User: What surface of the target does the binder cover?

Expert: The target is a KTSC domain-containing protein from Paenibacillus. The binder, an antibody Fv, covers a largely helical face, the chain's C-terminal end and an adjoining patch of strands. Structures and outcomes are all computed, not measured: each effect reflects how a predicted interface is rated.

User: Here is the target: MSQLPTWDIALQDGQHQALRLQFDTQRELQKFIMTLTVEQLINAIIYDPDQRSMDGKTYLYHFL

Here is the starting Fv, numbered sequentially along each chain: VH: QVQLQETGGGLVQPGGSMKISCVTSGFTLSDSLISWVRQSPGKGLEWVAEIQLKLFDYTTYYAPSVKGRFTVSRDDSQNMVYLQMNNLRAEDTGIYYCAQASIYQRGPHYWGQGTTVTVSS VL: DIVLTQTPLTLPVSPGQRATISCRASQSLYEGFNDLLNWYQQKPGQPPKLLVHAASFLASGVPARFSGSGSGTDFTLTIHPVEPEDFATYYCQQRPGESRTFGGGTKLEIK

Modelled complex:
């Protein structure tokens, strides 16, 4: 188990996870998300600190 | 330059119908969620209806006070969003705003100036 | 439906002071990994202007003297220092589920 709960984003390269990034706060994750294209975001997977996940498309739907 | 302009308001009798429009320019409407928000004279804001962008299948939502009477729709090729209002009541009187949120700038950052709907005998 | 209660209804302040406006929700606004609460400013004869998105994200072009905070059911908009152009009515709005209701508003008035 991680020492601190983190917000994670898994970015995709085709059908494979290319990179998984960890952020200490949701604010930091959201700042990073704002640097992504829509295509990159909708193909990503977002994880909360309890490791619940949602796809980036669902995340965008709620954050509109 | 992003613009939204509401048109089609006016005077209508109770039980009547009216269709108002949100004319848009300066952005890709298909990438935008559009909300209708109304305000009675001297009163607060009341959300009316919302239509999602293409990515979310144009899903629609309605406030309980208008559900079954109002229909929101859009024509992205014409840069138009519509609100069909049926069986109008006095409490539907107010200024109607359309507001835009997009996948590129989240949250309803752009608003029209509003069009006035008056439901009176 | 989710009920939003704003307090106070009227807030007298002087320029230079801190203004604190509260919005309380009847149930949690946390959905989709976010607290789905927006803050708006409205001046007479104008449409609303978005100030804060998703509880704490300042909208583009909004001065840093505005900030949003809170989570779950209790939210706050803070203005510090209050400037003369900030006298207006402020609304919160919730988004969870299929509802998008507004709070009743708080009028910020010159003291």
């Amino acid at each position: 188990m991680s020492q601190l709960p983190t917000w994670d984003i898994a970015l995709q390269d085709g059908q494979h996870q290319a990179l998984r990034l960890q952020f200490d706060t949701q604010r930091e994750l959201q700042k990073f998300i704002m640097t992504l294209t829509v295509e990159q975001l909708i193909n990503a997977i977002i994880y909360d600190p309890d490791q619940r996940s949602m796809d980036g498309k669902t995340y965008l739907y709620h954050f509109l | 330059q992003v613009q939204l302009q509401e048109t089609g308001g006016g005077l209508v009798q109770p039980g009547g119908s009216m269709k108002i429009s949100c004319v848009t320019s300066g952005f890709t409407l298909s990438d935008s969620l559009i909300s209708w928000v109304r305000q009675s004279p001297g009163k607060g804001l009341e959300w009316v209806a919302e239509i999602q962008l293409k990515l979310f299948d144009y899903t629609t939502y309605y406030a309980p006070s208008v559900k079954g009477r109002f229909t929101v729709s859009r024509d992205d090729s014409q840069n138009m969003v519509y609100l069909q209002m049926n069986n109008l009541r006095a409490e539907d009187t107010g200024i109607y705003y359309c507001a835009q949120a997009s996948i590129y700038q989240r949250g309803p950052h752009y608003w029209g100036q509003g069009t006035t709907v008056t439901v009176s005998s | 439906d989710i009920v939003l209660t704003q307090t106070p209804l009227t807030l007298p302040v002087s320029p230079g002071q801190r203004a604190t406006i509260s919005c309380r929700a009847s149930q949690s606004l946390y959905e989709g990994f976010n607290d789905l609460l927006n803050w708006y400013q409205q001046k007479p004869g104008q449409p609303p202007k978005l100030l804060v998105h998703a509880a704490s994200f300042l909208a583009s072009g909004v001065p840093a003297r505005f900030s949003g905070s809170g989570s779950g059911t209790d939210f706050t908009l803070t203005i510090h220092p209050v400037e003369p152009e900030d006298f207006a009515t402020y609304y919160c709005q919730q988004r969870p589920g299929e509802s998008r209701t507004f709070g009743g508003g708080t009028k910020l008035e010159i003291k």

That is the baseline until a candidate beats it. I can only afford changes that improve binding. Does light-chain Y30→N + G32→W qualify?

Expert: It doesn't; predicted binding goes down. Both sit in CDR-L1. N30 loses a faint touch on target W7. W32 rests on target M54, which glycine only grazed, but neighbouring light-chain F33 loses target R52 and S53. The added bulk may unsettle the loop.

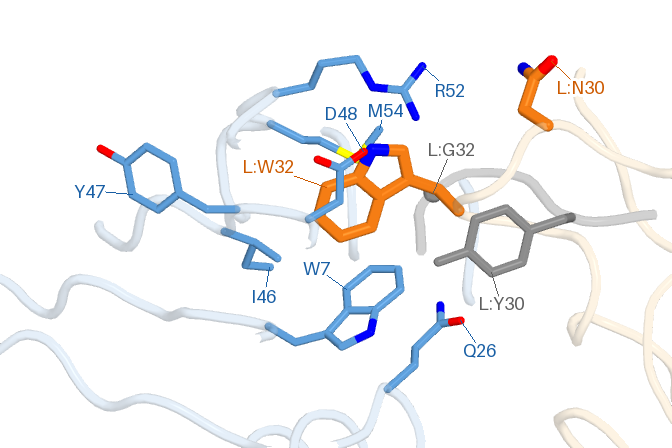
Light-chain Y30→N + G32→W near target W7, R52 and M54, with the old binder overlaid on the new pose, old side chains gray, new ones orange and target residues blue. In every panel, a dashed line is a polar contact in that particular model; the text goes by what most predictions agree on, which may be fewer bonds.

User: Would heavy-chain S102→P + light-chain S56→D + F57→D bind better or worse than the baseline?

Expert: Neither; the prediction is about the same, so the baseline stays. In CDR-L2, D56 replaces a backbone hydrogen bond to target R27 with a salt bridge, while D57 gives up the ring's contacts with target Q30 and F63. Gain and loss may cancel. P102, like serine, only brushes target L64.

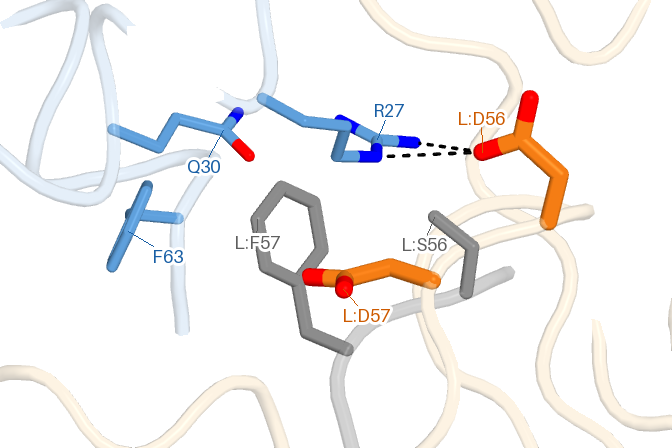
Light-chain S56→D + F57→D beside target R27, Q30 and F63.

User: Give a verdict on heavy-chain L55→I + light-chain G32→N: tighter, looser or the same?

Expert: Looser, as modelled. In CDR-H2, L55 lay against target K57 and made a backbone hydrogen bond to it; I55 meets target I42 instead. N32 adds a hydrogen bond to target H62, but heavy-chain I103 shifts off target V38 and L60. Either change could be responsible.

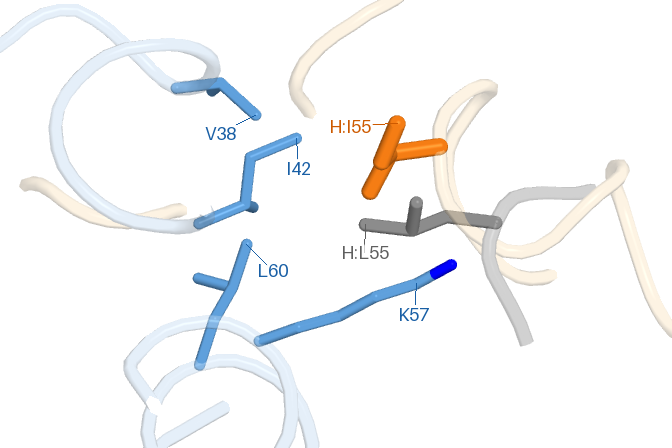
Heavy-chain L55→I among target V38, I42, K57 and L60.

User: Does light-chain G32→M + F33→R + S56→G earn a place in my budget?

Expert: No; predicted binding falls sharply. F33 spread across target W7, I46, M54, Y59 and their neighbours. Arginine covers less of this patch and brings positive charge close to target R52, a likely penalty. M32 leans on target M54 and H62, and G56 keeps the backbone bond to target R27.

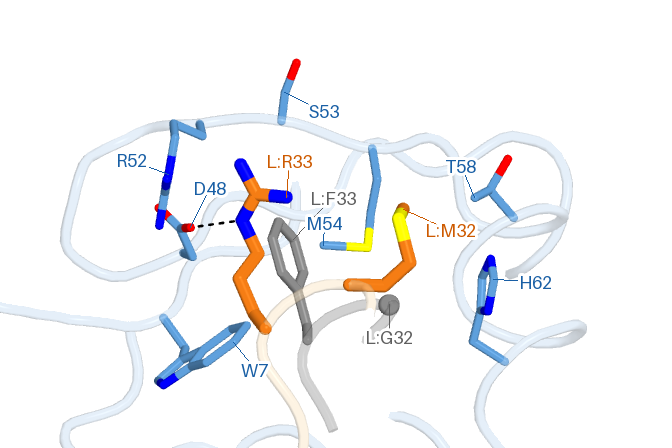
Light-chain G32→M + F33→R near target W7, R52, M54 and H62.

User: Is heavy-chain G107→P + light-chain G32→R better or worse than the baseline?

Expert: Much worse, by prediction. R32 hydrogen-bonds to target H62, but P107 in CDR-H3 loses glycine's faint touch on target L64, and heavy-chain Q52 and F56 lose target Y61 and L64 respectively. Glycine permits backbone shapes other residues resist, which may matter in either loop.

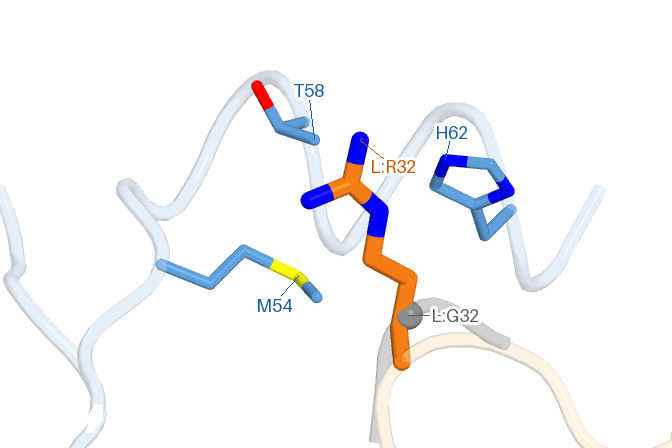
Light-chain G32→R beside target M54, T58 and H62.

User: What is the verdict on heavy-chain R106→L + light-chain N34→D?

Expert: Tighter in the prediction, making this the new baseline. In CDR-H3, R106 lay across target M34, L60, F63 and L64. Leucine keeps F63 and L64 and adds target Q30, which also gains a backbone hydrogen bond from heavy-chain I103. An uncharged side chain plausibly suits these mostly nonpolar surroundings. D34 retains asparagine's contacts with target Q26 and F63, though the changes aren't tested separately.

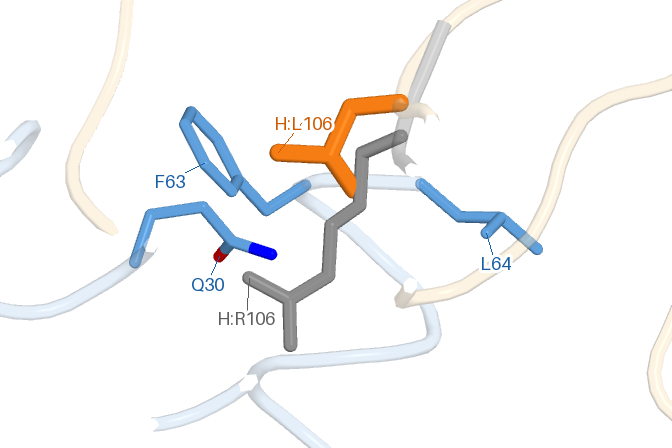
Heavy-chain R106→L by target Q30, F63 and L64, with the old binder overlaid on the new pose.

User: Does heavy-chain L55→E + light-chain Y30→V + F33→L qualify as an improvement?

Expert: It doesn't; computed binding drops. Valine cannot make the hydrogen bond that Y30 now forms with target R52, and leucine at 33 loses the ring's contacts with target I46, R52 and S53. E55 regains a backbone bond to target K57 but puts a charge beside nonpolar target V38 and I42. Each could contribute.

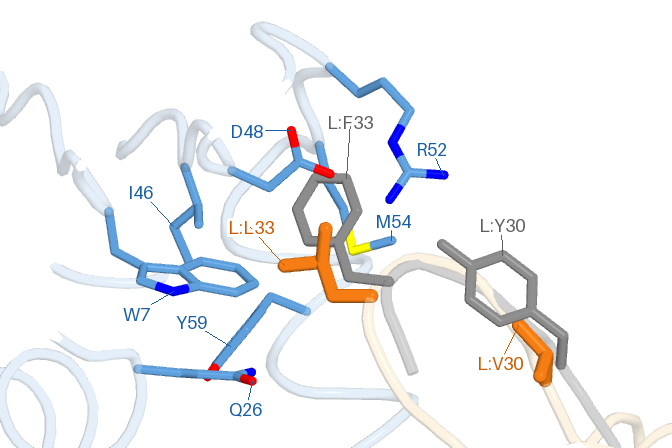
Light-chain Y30→V + F33→L near target W7, I46, R52 and M54.

User: How would heavy-chain L53→G + light-chain E31→D compare with the baseline?

Expert: It is predicted to bind far worse. The local contacts don't explain that: L53 only grazed target L64, and D31 holds target H62 as glutamate did. Elsewhere, heavy-chain I103 loses target Q30 and L60, and heavy-chain Y104 loses target M34, so the effect may be indirect.

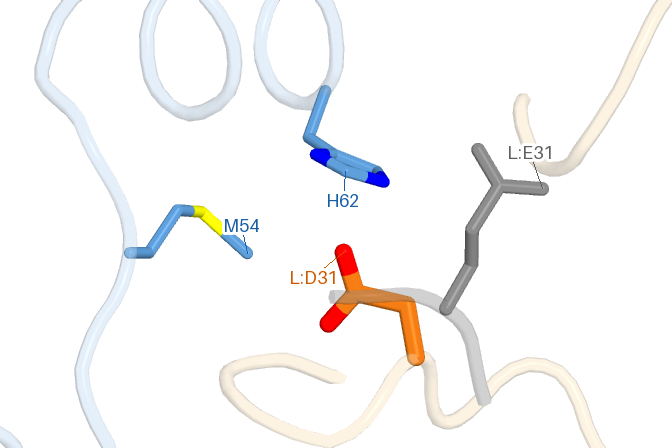
Light-chain E31→D beside target M54 and H62.

User: Tighter, looser or the same for heavy-chain Y104→I + light-chain F33→G?

Expert: Much looser by prediction, with no reliable placement on the target, so new contacts can't be read. Y104 lay on target M34 and hydrogen-bonded to the backbone of target L36, a bond isoleucine's side chain cannot make. Glycine removes the ring covering the target's W7 patch. Losing both aromatics is probably too much.

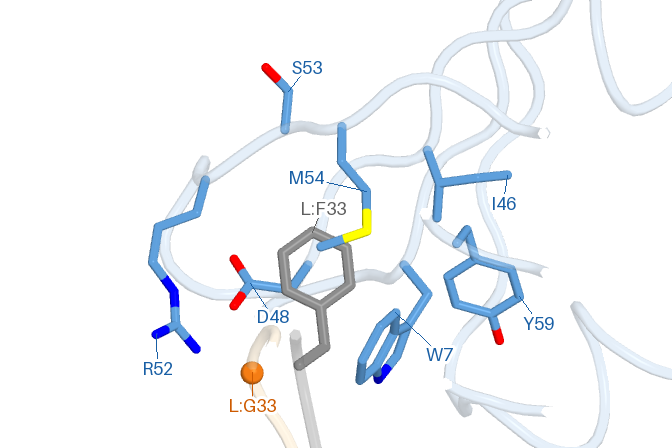
Light-chain F33→G near target W7, I46, M54 and Y59, with the variant overlaid on the earlier pose.

User: Is heavy-chain L33→M + F56→Q + light-chain D34→N worth my budget?

Expert: It is; predicted binding goes up, and this becomes the baseline. In CDR-H2, F56 lay on target K57, L60 and Y61. Glutamine stays on K57 and hydrogen-bonds to its backbone, while heavy-chain L53 settles onto target V38 and L60. M33 in CDR-H1 keeps target L64, and the restored N34 keeps target Q26 and F63. The repacking may help, but no single change can be credited.

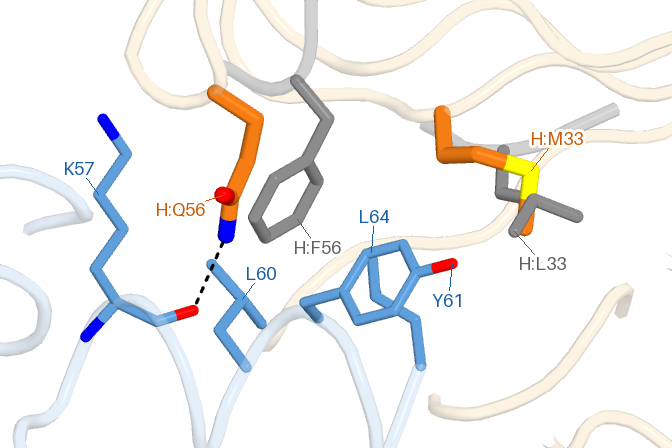
Heavy-chain L33→M + F56→Q near target K57, L60, Y61 and L64.

User: Would heavy-chain I103→L + light-chain F33→W bind better or worse?

Expert: Worse, according to the prediction, although both touch more of the target. L103 adds target I33 and L41 to V38 and L60, and W33 adds target Y47. Heavy-chain L53 loses target L60, but the contacts offer no clear explanation. Broader contact need not mean a better fit.

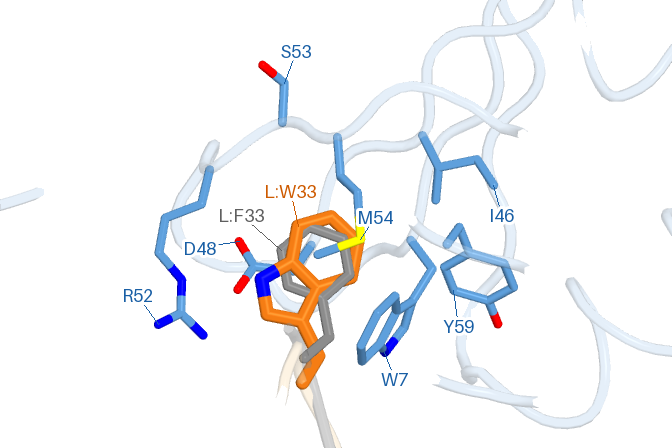
Light-chain F33→W among target W7, I46, R52, M54 and Y59.

User: Your verdict on heavy-chain Q56→F + Y104→N + L106→R?

Expert: Looser, as computed. F56 regains its broad packing but loses the bond to the backbone of target K57. R106 trades target Q30 for M34, and the small N104 only skims target M34, without tyrosine's bond to target L36. This fits a preference for Q56 and L106, though losing Y104 could also explain it.

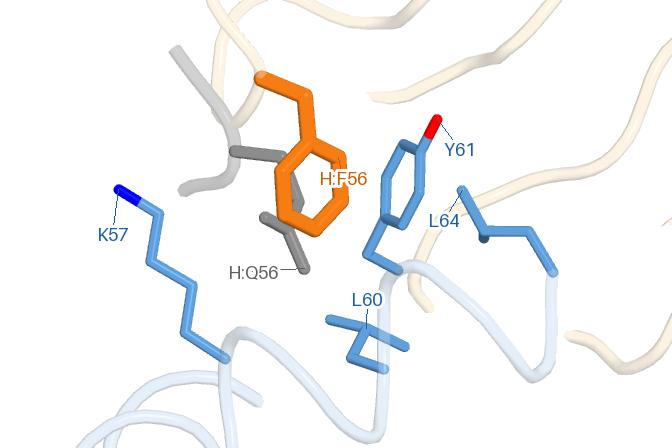
Heavy-chain Q56→F beside target K57, L60, Y61 and L64.

User: Does heavy-chain D31→Y + light-chain L36→Y make the cut?

Expert: No; expected binding drops steeply. Y31 in CDR-H1 touches target V38 as aspartate did, and Y36 extends from target H62 to F63. Meanwhile heavy-chain M33 loses target L64, and heavy-chain L53 loses target V38 and L60. The larger rings may push the binder out of position.

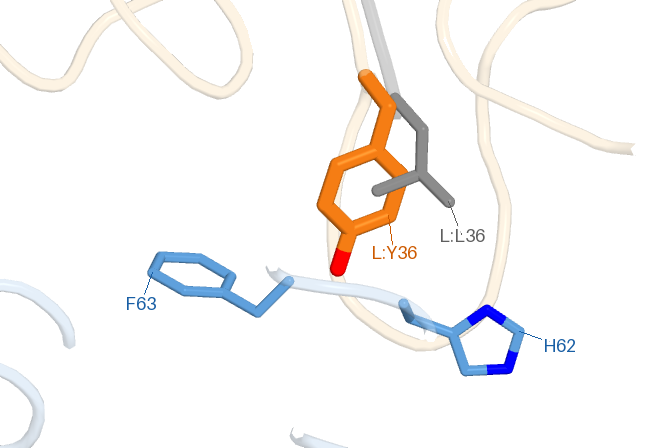
Light-chain L36→Y beside target H62 and F63.

User: Better or worse with heavy-chain Q56→P + light-chain L36→E?

Expert: Modelled binding is worse. Proline still touches target K57 but cannot donate a hydrogen bond to its backbone, and neighbouring heavy-chain D57 loses its salt bridge to that lysine. E36 gains a bond to target H62, apparently without compensating.

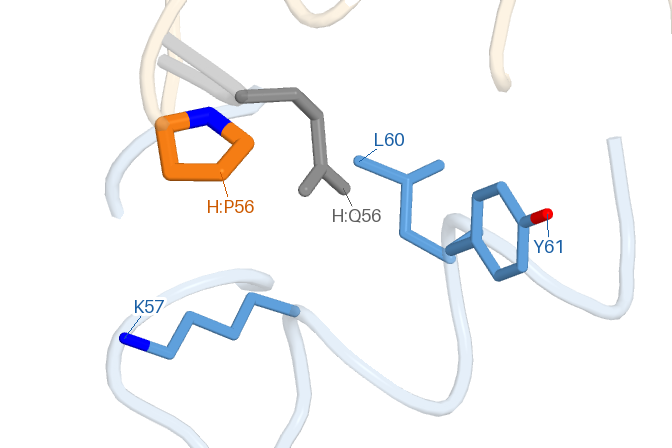
Heavy-chain Q56→P near target K57, L60 and Y61.

User: And the verdict on heavy-chain D31→Y + light-chain L58→Y?

Expert: Predicted to be looser. Y31 keeps target V38 and bonds to target E39, while Y58 loses leucine's faint touch on target R27. Heavy-chain L53 leaves target V38 in both candidates containing Y31, suggesting that tyrosine crowds it.

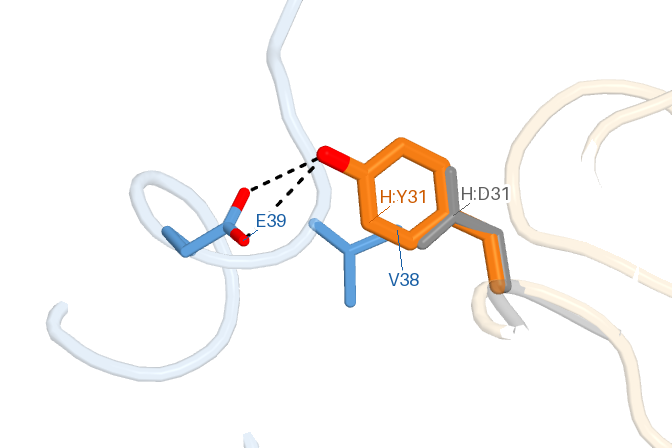
Heavy-chain D31→Y beside target V38 and E39.

User: Should I spend on heavy-chain I103→L + light-chain R95→E?

Expert: No; predicted binding falls a long way, and no trustworthy pose emerges. I103 lay on target V38 and L60. R95, in CDR-L3, hydrogen-bonded to the backbone of target Y61, H62 and L64. Glutamate cannot donate those bonds and may repel the target's terminal carboxylate. Since an earlier candidate with L103 keeps a pose, E95 is the likelier cause.

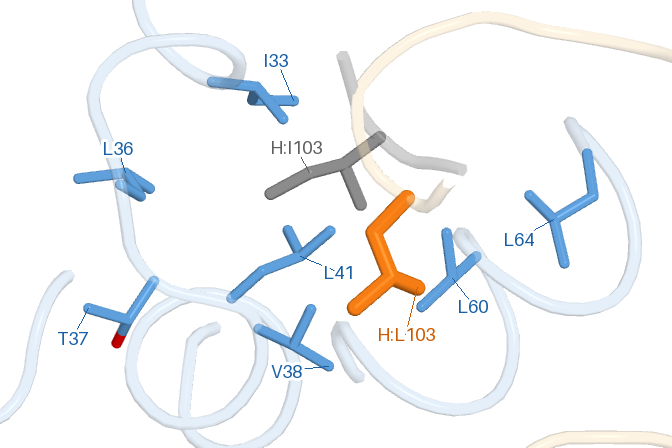
Heavy-chain I103→L near target I33, V38, L41 and L60, with the variant overlaid on the earlier pose.

User: Would heavy-chain L55→I + light-chain A54→I + F57→D be better or worse than the baseline?

Expert: Worse in the prediction. I55 keeps leucine's contacts with target V38, E39 and I42, and I54 stays on target F63. D57 forms a salt bridge with target R27 but gives up target Q26 and F63. Heavy-chain Q56 and D57 also let go of target K57, perhaps because isoleucine's branching disturbs CDR-H2.

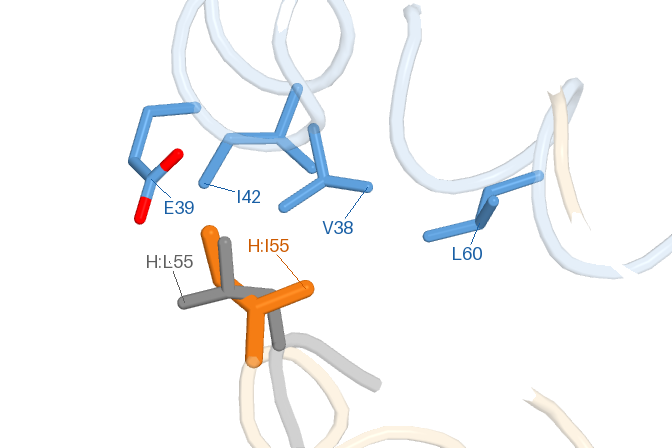
Heavy-chain L55→I among target V38, E39, I42 and L60.

User: Tighter, looser or the same for light-chain N34→Y + L36→D?

Expert: Far looser, as modelled. Y34 exchanges the hydrogen bond to target Q26 for bonds to the backbone of target H62 and F63, while D36 retains only a trace of leucine's packing on H62. Heavy-chain contacts with target M34, V38 and K57 also suffer, hinting at a wider shift.

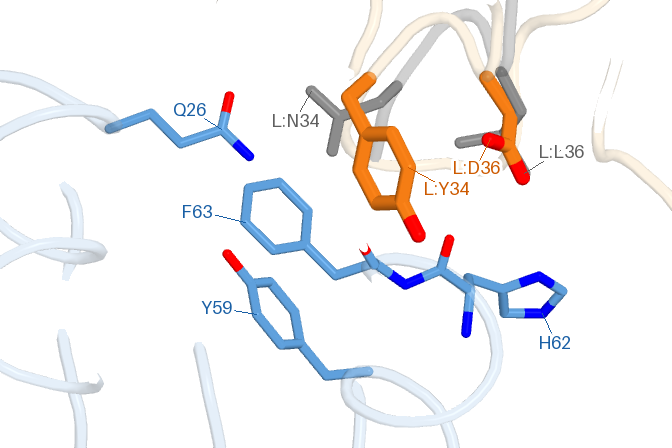
Light-chain N34→Y + L36→D near target Q26, Y59, H62 and F63.

User: Which design comes out best overall?

Expert: The one carrying heavy-chain L33→M + F56→Q + R106→L, with the light chain back at its starting sequence. It is predicted to bind far better than the start, with a confidently modelled interface.

Its sequence is: VH: QVQLQETGGGLVQPGGSMKISCVTSGFTLSDSMISWVRQSPGKGLEWVAEIQLKLQDYTTYYAPSVKGRFTVSRDDSQNMVYLQMNNLRAEDTGIYYCAQASIYQLGPHYWGQGTTVTVSS VL: DIVLTQTPLTLPVSPGQRATISCRASQSLYEGFNDLLNWYQQKPGQPPKLLVHAASFLASGVPARFSGSGSGTDFTLTIHPVEPEDFATYYCQQRPGESRTFGGGTKLEIK

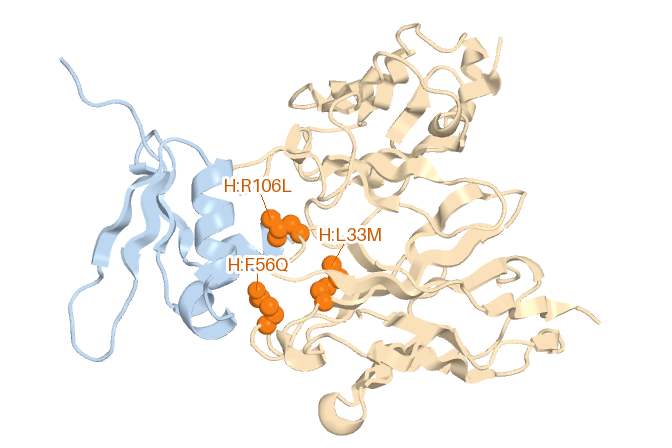
The whole final complex, with the target pale blue, the binder pale orange and side chains that differ from the start as orange spheres.

User: What does this target want from a binder?

Expert: The changes come in groups, so preferences at single positions are inferences. On the light chain, the predictions favor phenylalanine at 33 over target W7, I46, M54 and Y59, glycine beside it at 32, and arginine at 95 donating hydrogen bonds to the target's C-terminal backbone. Asparagine or aspartate at 34 reaches target Q26, and leucine at 36 suits target H62.

On the heavy chain, they favor nonpolar L53, L55 and I103 around target V38, M33 on target L64, Y104 on target M34, and L106 against target Q30 and F63. Polar Q56 and acidic D57 hold target K57.

They argue against positive charge near target R52, an acid at light-chain 95, stripping away the aromatic rings at light-chain 33 and heavy-chain 104, and extra bulk at light-chain 32 or heavy-chain 31. A new hydrogen bond or salt bridge seldom comes with better predicted binding when existing packing is lost.